# Shaping a nanobody against the formate dehydrogenase F4B subunit

The target is the F4B subunit of formate dehydrogenase from Alphaproteobacteria, or possibly one domain of it. Its binding site is a patch of helices and loops where hydrophobic side chains lie beside acidic ones.

Target sequence: MSGGLDEAAFVAALDRVSAARPDLDPLAAGLLAALDLGLPGDSRAFARTFGVEHALVLRALSGLEEAGLVAVTARDGRTQRTRYTTSGSRASVPSPPASSRA

Starting nanobody: QVQLQESGGGLVQAGGSLRLSCAVSGSNFLILSLDWYRQAPGKQRELVASLTSFGSTKYADSVKGRFTITRDNAKNTVYLQMNSLKPEDTAVYYCHAKAVVGYPRIRREDYWGQGTQVTVSS

Backbone model:
Amino acid sequence: MSGGLDEAAFVAALDRVSAARPDLDPLAAGLLAALDLGLPGDSRAFARTFGVEHALVLRALSGLEEAGLVAVTARDGRTQRTRYTTSGSRASVPSPPASSRA
Amino acid sequence: QVQLQESGGGLVQAGGSLRLSCAVSGSNFLILSLDWYRQAPGKQRELVASLTSFGSTKYADSVKGRFTITRDNAKNTVYLQMNSLKPEDTAVYYCHAKAVVGYPRIRREDYWGQGTQVTVSS
């Protein structure tokens, strides 16, 4: 396997994110899509992968954190490299069991 | 949007080397792949090399082992190192990007540079 991630998988995840949150710009939507595919939340790795300046990734992460969509788990004070995960407020919640006659 | 600027073309003798560069600029995009195409007079444009943001590469059979595509993420620049050049490599070389762009809605778009001429003399 090529490492479990390819363009088709990323585009599919991006389409899902964009449908749910059409207000997000490409950077924010891409950050969430990468997390949905299981890529580690790493601001510098993301910037390298998609050809985006690290400072712009950091701004997008701040916006996602404020919106409750990611949670920052670590930040290097010197480089600003930031680790993050999907926030609990975005995580799927199991549907209640069918209440009828279930 | 995405803007692409090629450089590094020129005249070179057979057996020589050139390095093409393509600087990617603009804002509010995510690169999915960066590629080099070429078009010789009277021929269809063909893919020479492709590099996806996920690390996969492809090369035309005619250039395998001679050409190498790389990317410098700090400069947002893609390179094509062309070694052991042959007269049949003579063409206009185009940088190409597939990118996710936004506003008014997120979509995938193709972007092309203006091209740089490579001429290989025998």
């Amino acid at each position: 396997m090529s490492g479990g991630l390819d363009e088709a998988a990323f585009v599919a995840a991006l389409d899902r994110v964009s449908a749910a949150r059409p207000d997000l710009d490409p950077l924010a939507a891409g950050l969430l899509a990468a997390l949905d595919l299981g890529l580690p939340g790493d601001s510098r790795a993301f910037a390298r992968t998609f050809g985006v300046e690290h400072a712009l990734v950091l701004r997008a992460l701040s916006g996602l954190e404020e919106a409750g969509l990611v949670a920052v788990t670590a930040r290097d004070g010197r480089t600003q490299r930031t680790r993050y995960t999907t926030s609990g407020s975005r995580a799927s919640v199991p549907s209640p069991p069918a209440s009828s006659r279930a | 949007q995405v803007q692409l600027q090629e450089s590094g073309g020129g005249l070179v003798q057979a057996g020589g080397s050139l390095r093409l560069s393509c600087a990617v600029s603009g804002s509010n995009f995510l690169i999915l792949s960066l590629d080099w195409y070429r078009q010789a007079p009277g021929k269809q444009r063909e893919l020479v090399a492709s590099l996806t943001s996920f690390g996969s590469t492809k090369y035309a059979d005619s250039v395998k082992g001679r050409f190498t595509i790389t990317r410098d993420n700090a400069k947002n620049t893609v390179y094509l190192q062309m070694n052991s050049l042959k007269p049949e490599d003579t063409a206009v070389y185009y940088c190409h990007a597939k990118a996710v762009v936004g506003y008014p809605r997120i979509r995938r778009e193709d972007y092309w540079g203006q091209g740089t001429q490579v001429t290989v003399s025998s």

Residues are numbered sequentially along each chain, not by an antibody scheme. All structures and binding outcomes here are computed predictions, with no affinity measurements behind them.

At the start, the binder's Leu30 and Leu32 in the CDR1 loop and Phe54 in CDR2 gather around target Phe10, with Leu30 and Phe54 also meeting target Phe50. In CDR3, Lys98 and Arg108 form salt bridges with target Glu7 and Asp15, respectively. Each round makes replacements in the reference, the best binder so far, and is judged against it.

## Round 1: L32H and S53Y

Do L32H and S53Y make the binder stick better to the target?

No, predicted binding is far worse. In CDR1, His32 keeps leucine's contact with target Phe10 and hydrogen-bonds to target Glu7. In CDR2, Tyr53 rests on target Phe50 but gives up serine's hydrogen bond to the backbone of target Thr49. Binder Ile31 also loses its backbone bond to Phe50. Added polarity or added bulk could be responsible.

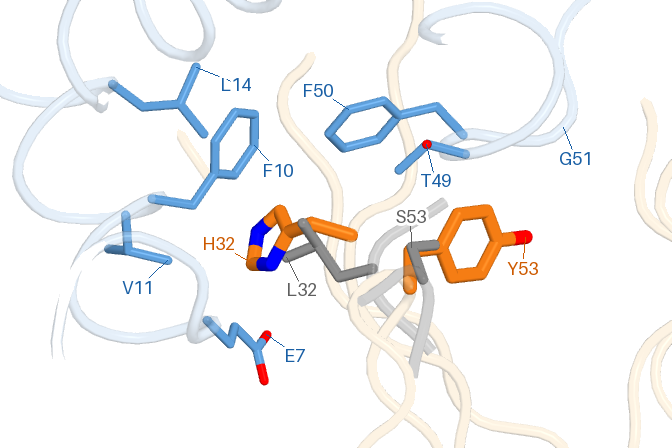
S53Y and L32H near target Glu7, Phe10, Thr49 and Phe50, with old side chains gray, new ones orange and target residues blue. Each close-up shows one of several predicted models, with close polar atoms joined by dashes; the description keeps to bonds found in a majority of the models.

## Round 2: L32K and S53R

Does pairing L32K with S53R favour binding or disfavour it?

It strongly disfavours predicted binding. Positive charges replace a leucine lying against target Glu7 and Phe10 and a serine bonded to target Thr49. The variant cannot be placed reliably, so its contacts are unknown, though long charged side chains may suit this surface poorly.

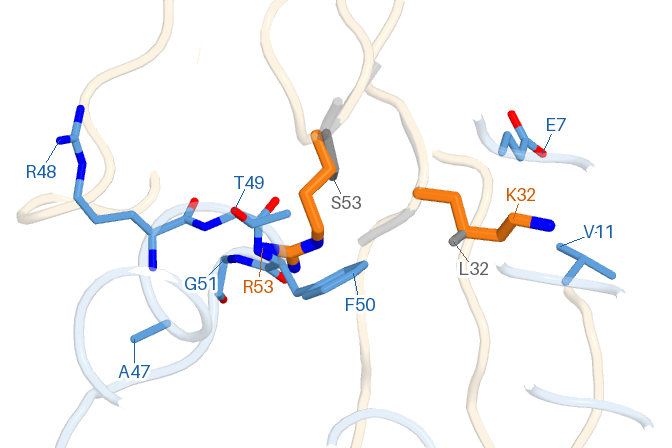
S53R and L32K laid onto the earlier design's pose, near target Glu7, Thr49 and Phe50.

## Round 3: N28Y and F54Y

Does the variant with N28Y and F54Y enhance binding?

No, it sharply reduces modelled binding. In the reference, CDR1's Asn28 touches target Pro26, while CDR2's Phe54 nestles among target Leu5, Asp6, Glu7, Phe10 and Phe50. An extra hydroxyl might fit badly there, but no dependable pose emerges, and neither tyrosine can be singled out.

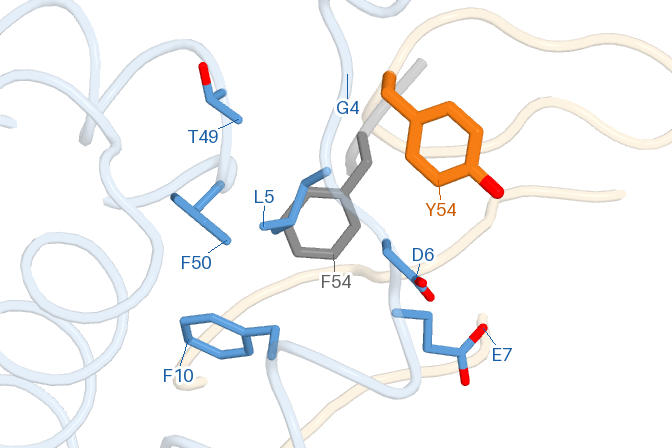
F54Y beside target Leu5, Phe10 and Phe50.

## Round 4: I31S

Does I31S help the binder hold the target?

No, binding is expected to be much worse. Ile31 in CDR1 lies against target Phe50, and their backbones share a hydrogen bond. Serine could in principle keep that bond but offers little nonpolar surface, which suggests that the side chain's hydrophobic character matters. The variant's own pose is too uncertain to confirm this.

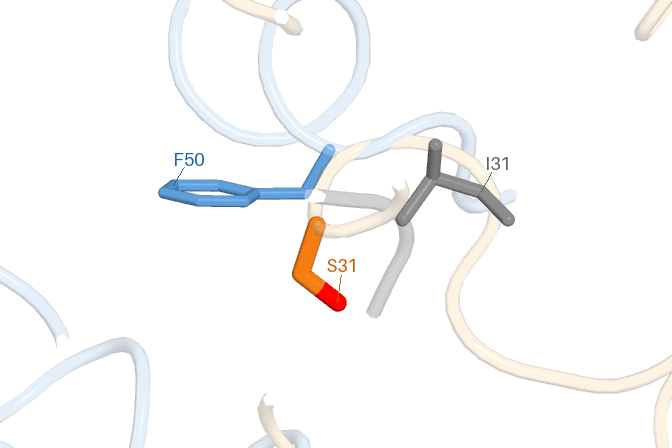
I31S laid onto the earlier design's pose, beside target Phe50.

## Round 5: V101R and I106V

Do V101R and I106V, both in CDR3, favour binding or disfavour it?

They disfavour it in the prediction. Binder position 101 only grazes target Pro26 with either side chain. Shortening Ile106 to valine preserves contact with target Leu14 but loses Pro26, which also parts from binder Asn28 and Leu30. Poorer coverage of that proline's nonpolar ring may explain the decline.

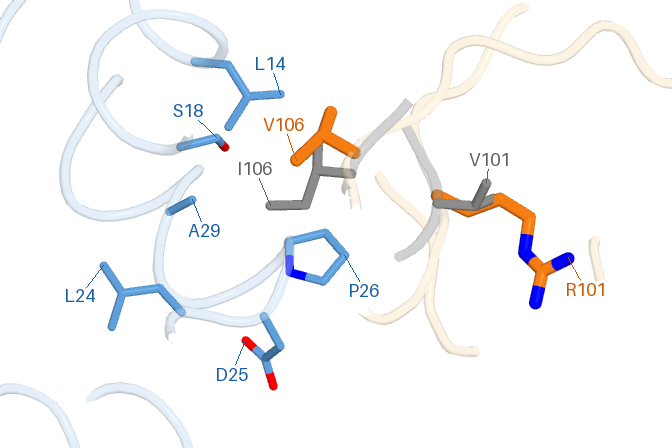
I106V and V101R near target Leu14 and Pro26.

## Round 6: I31V and S53A

Does combining I31V with S53A enhance binding?

Yes, it enhances predicted binding, and both replacements enter the reference. In CDR1, Val31 loses the backbone bond to target Phe50 and now only brushes it. In CDR2, Ala53 trades serine's hydrogen bond to target Thr49 for packing against Phe50. Binder Phe54, Val100 and Tyr103 gain contacts with target Thr49, Pro26 and Asp23, respectively. Smaller side chains may let the loops settle more closely, though the credit belongs to the pair.

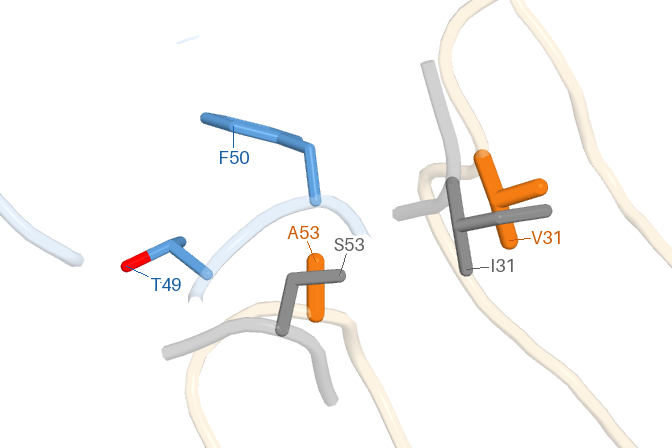
S53A and I31V beside target Thr49 and Phe50.

## Round 7: F29K

Does F29K make the binder stick better?

Yes, it improves computed binding, and Lys29 joins Val31 and Ala53 in the reference. This CDR1 position hardly reaches target Pro26 before or after. Elsewhere, binder Ala53 gains contact with target Thr49, while framework Asn73 stops packing against target Arg48. These small changes do not clearly explain the gain; lysine may simply suit the edge of the interface better.

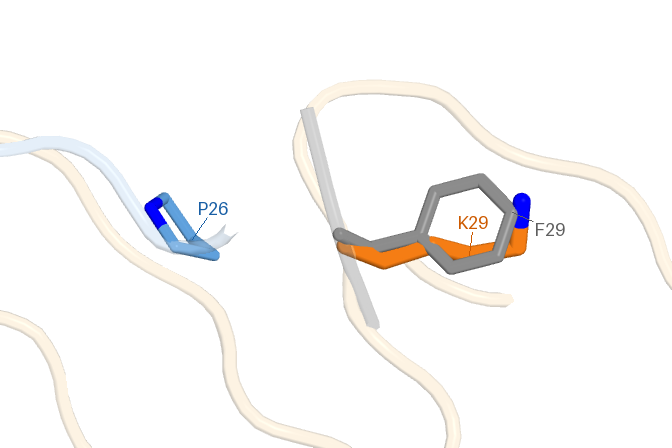
F29K near target Pro26.

## Round 8: K98I and G102V

Is binding favoured or disfavoured by K98I with G102V?

It is heavily disfavoured in the model. In CDR3, Val102 reaches target Leu14 and Pro26 where glycine made little contact, but Ile98 forfeits the salt bridge to target Glu7 and finds no lasting partner. The binder also shifts. Losing either the charge pair or glycine's flexibility could outweigh the new packing.

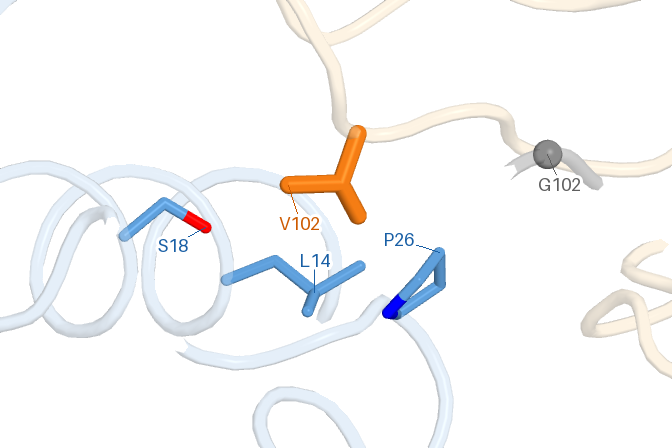
G102V near target Leu14, Ser18 and Pro26, with the old binder laid onto the new pose.

## Round 9: L32V and V100I

Does the variant carrying L32V and V100I enhance binding?

No, predicted binding falls steeply. CDR1's position 32 leaves target Phe10 for Glu7 and Phe50, while CDR3's position 100 leaves target Pro26 and merely skims Glu7, Val11 and Leu14. The pose moves, and binder Arg105 loses its backbone bond to target Pro22. Both replacements remain hydrophobic, so shape seems to matter too.

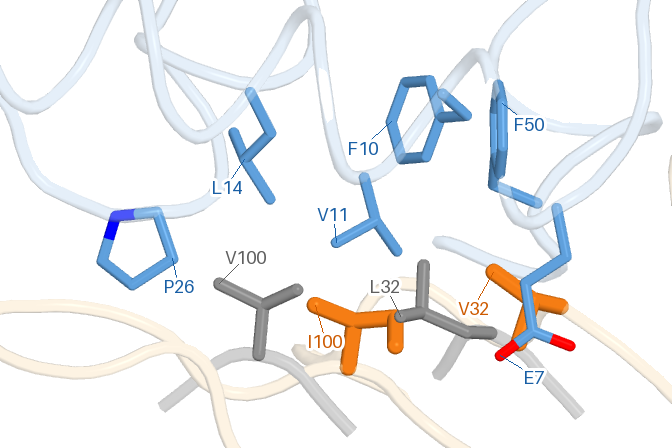
L32V and V100I among target Glu7, Phe10, Leu14, Pro26 and Phe50.

## Round 10: A53S and I106L

Do A53S and I106L give the binder a better grip?

No, they make modelled binding far worse. Restoring serine in CDR2 recovers its hydrogen bond to target Thr49. In CDR3, Leu106 keeps target Asp25 and Pro26 but exchanges Ser18 for Leu14. Binder Val100 loses Pro26, and Arg105 loses its bond to target Pro22. A disturbed CDR3 is a plausible cause, although serine may contribute.

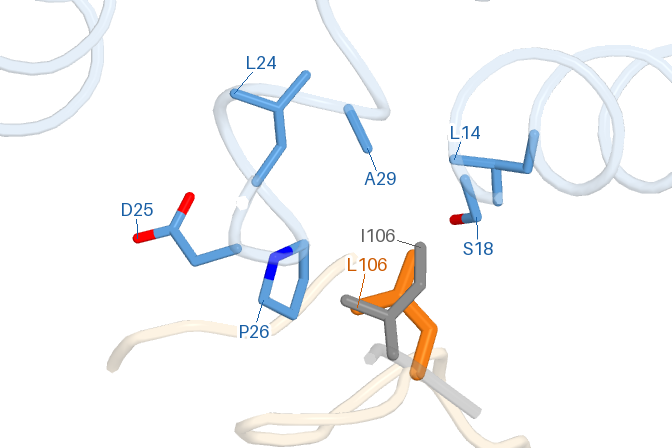
I106L near target Leu14, Ser18, Asp25 and Pro26.

## Round 11: V101E and Y103W

Do V101E and Y103W work for binding or against it?

Strongly against it, by prediction. In CDR3, Glu101 loses valine's faint touch on target Pro26, and Trp103 lies on target Pro22 where tyrosine met Asp25. Binder Ser27 gains hydrogen bonds to target Gly51 and Glu53, but binder Val100 comes off Pro26. Either a negative charge near an acidic target loop or the larger ring might be at fault.

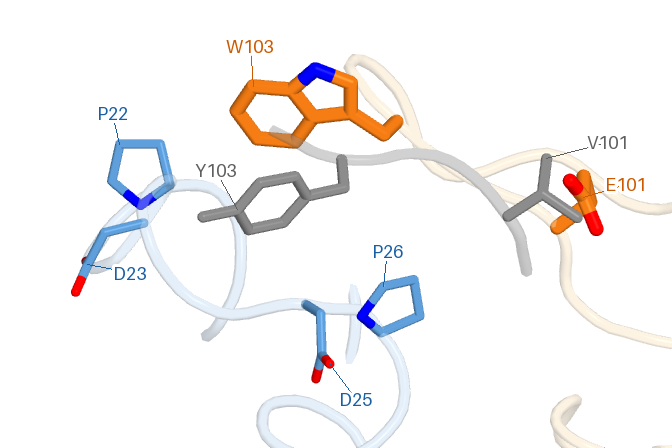
Y103W and V101E near target Pro22, Asp23, Asp25 and Pro26.

## Round 12: K29L and L30M

Does the CDR1 pair K29L and L30M enhance binding?

No, it greatly reduces computed binding. Binder position 29 stays peripheral, now grazing target Val52. Met30 retains leucine's contacts with target Phe10, Phe46 and Phe50 and adds target Pro26 and Gly30. However, binder Phe54 loses target Thr49, Val100 loses Pro26, and framework Arg71 loses its bond to target Arg48. The local gains may come at the expense of the wider fit.

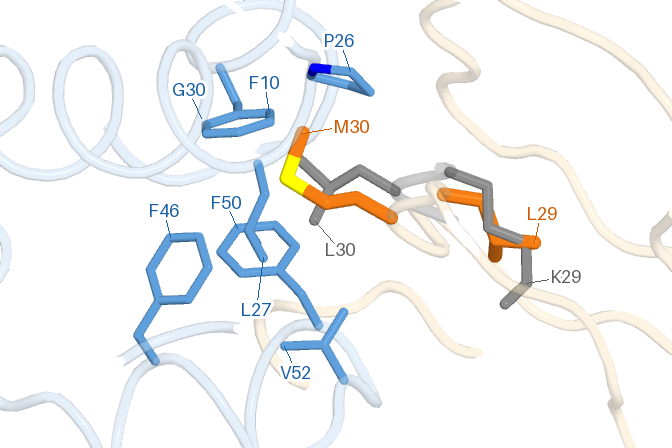
L30M and K29L among target Phe10, Pro26, Phe46, Phe50 and Val52.

## Round 13: G102H and R105Q

Do G102H and R105Q make the binder stick better?

No, binding is predicted to be much weaker. In CDR3, His102 adds a hydrogen bond to target Ser18 and packs against Pro26, but Gln105 lacks arginine's backbone bond to target Pro22. Binder Tyr103 and Ile106 both leave target Asp25. Since glutamine has the same backbone groups as arginine, the loop has probably changed shape.

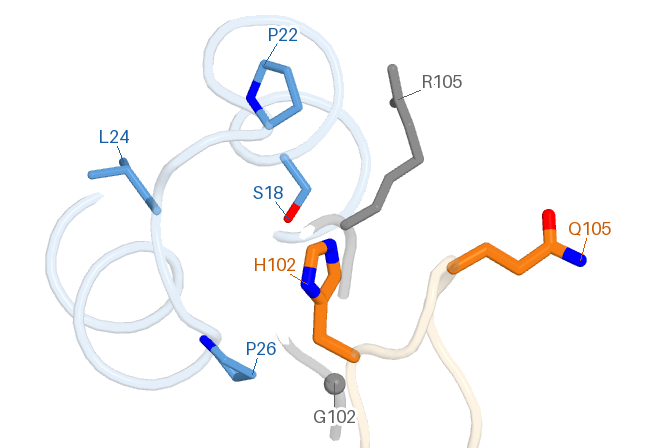
G102H and R105Q near target Ser18, Pro22 and Pro26.

## Round 14: L32K

Does L32K alone favour binding or disfavour it?

It strongly disfavours modelled binding. CDR1's Leu32 rests on target Phe10, and with lysine there, no trustworthy pose appears. Although target Glu7 is nearby, burying a charge where leucine covered a nonpolar ring is probably too costly. This replacement may be enough to account for round 2.

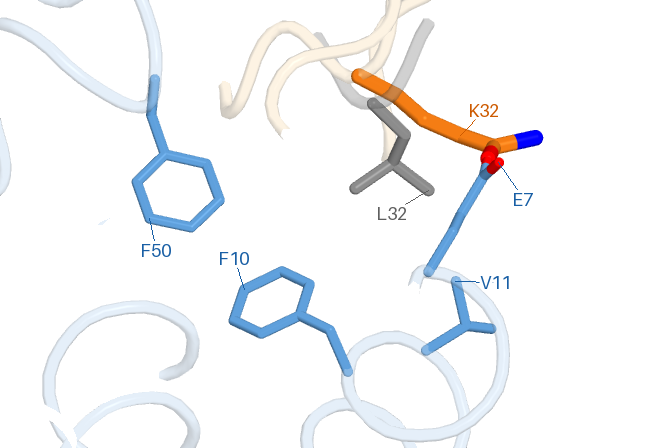
L32K near target Glu7, Phe10, Val11 and Phe50.

## Round 15: I106R

Does the I106R variant enhance binding?

No, expected binding drops sharply. Arg106 in CDR3 forms a salt bridge with target Asp15 but abandons isoleucine's packing on target Ser18, Asp25 and Pro26, and the binder shifts. Asp15 already pairs with binder Arg108 in the reference, so the new bridge may offer little in return.

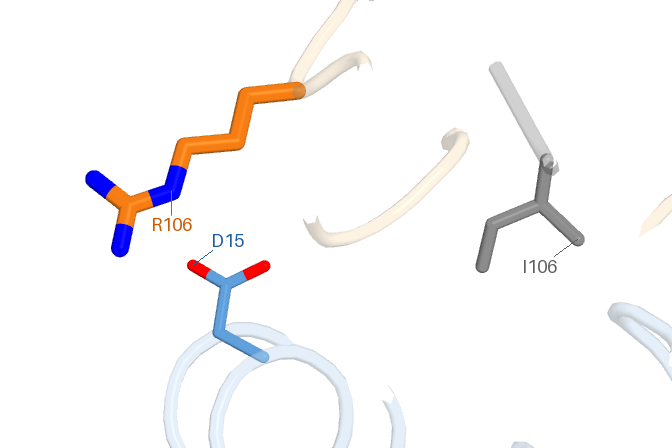
I106R and target Asp15, with the old binder laid onto the new pose.

## Round 16: I106P

Does I106P tighten the binder's hold?

No, it makes predicted binding far worse. In CDR3, Pro106 still meets target Pro26 but no longer Ser18 or Asp25, and neighbouring binder Arg105 loses its backbone bond to target Pro22. Proline's short reach and constrained backbone could explain these losses.

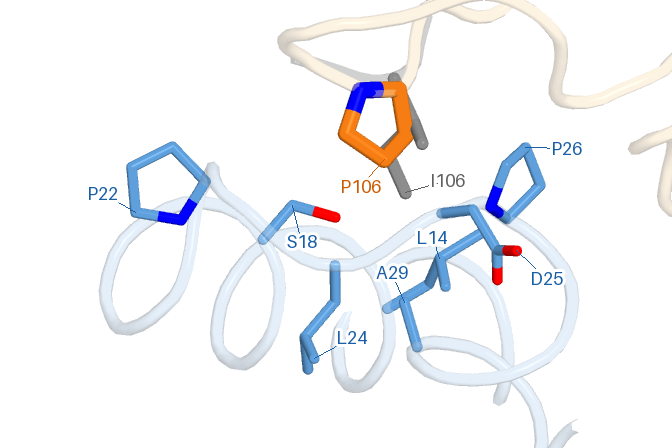
I106P near target Ser18, Pro22, Asp25 and Pro26.

## Round 17: V100F

Does V100F favour binding or disfavour it?

It disfavours computed binding. The larger CDR3 side chain lies on target Val11 and Leu14 instead of Pro26. Binder Arg105 loses its bond to target Pro22, and Ile106 leaves target Ser18. The ring finds hydrophobic partners, but apparently displaces other parts of its loop.

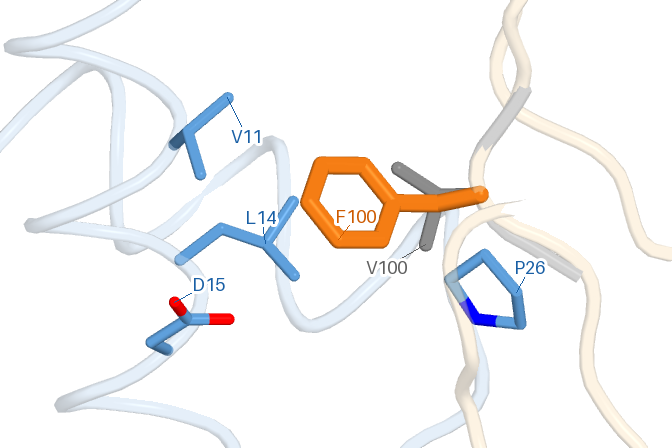
V100F among target Val11, Leu14, Asp15 and Pro26.

## Round 18: F54Y

Does F54Y by itself enhance binding?

No, it greatly reduces predicted binding. In CDR2, Tyr54 keeps target Leu5, Thr49 and Phe50 and gains Leu39, but loses Asp6, Glu7 and Phe10. Binder Ala53 also parts from Thr49. The only chemical difference is a hydroxyl, which likely forces the ring to reposition in this largely nonpolar pocket.

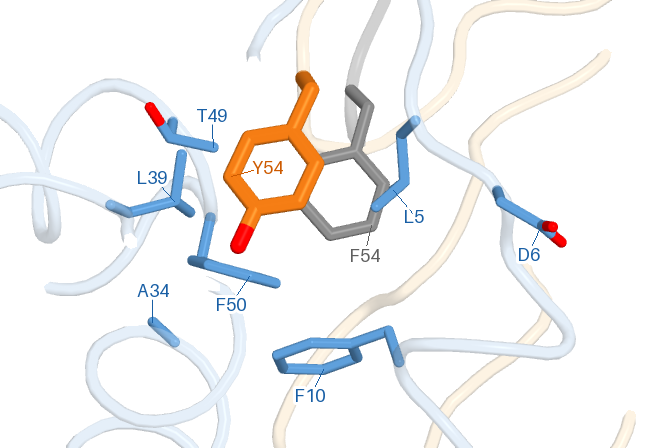
F54Y among target Leu5, Phe10, Leu39, Thr49 and Phe50.

## What does this target want from a binder?

The best predicted binder is the reference from round 7, carrying F29K, I31V and S53A.

Final sequence: QVQLQESGGGLVQAGGSLRLSCAVSGSNKLVLSLDWYRQAPGKQRELVASLTAFGSTKYADSVKGRFTITRDNAKNTVYLQMNSLKPEDTAVYYCHAKAVVGYPRIRREDYWGQGTQVTVSS

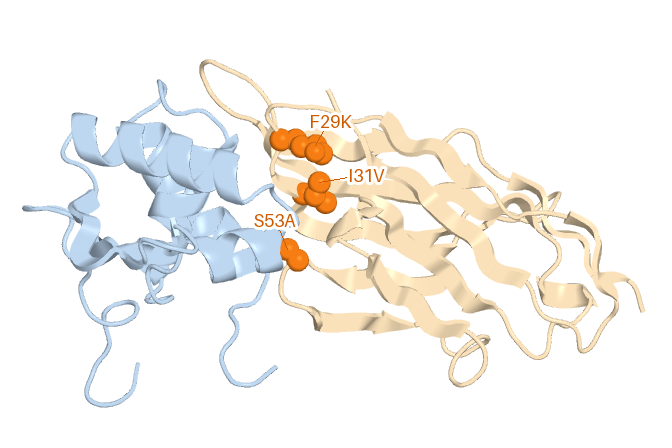
The whole final complex, with the target pale blue, the binder pale orange and side chains that differ from the start as orange spheres.

The predictions favour a closely fitted hydrophobic centre, with binder Leu30, Leu32 and Phe54 around the target's Phe10 and Phe50 patch. Lysine at binder position 32 or tyrosine at 54 is very costly even alone. Nearby, the small nonpolar pair Val31 and Ala53 is preferred, while serine at 31 is not. At peripheral position 29, lysine does better than phenylalanine.

In CDR3, the favoured arrangement places Val100 and Ile106 on target Pro26, Tyr103 on target Asp25, and the Arg105 backbone against target Pro22. The predictions argue against phenylalanine at 100 and arginine or proline at 106; valine and leucine at 106 also lose, though only in paired replacements.

The best design keeps the salt bridges from binder Lys98 and Arg108 to target Glu7 and Asp15, along with hydrogen bonds from framework Arg71 and Asn73 to the target backbone around Arg48, although none of these binder residues is tested alone. Overall, the predictions favour preserving the fit across all three loops over adding a local contact that disturbs it.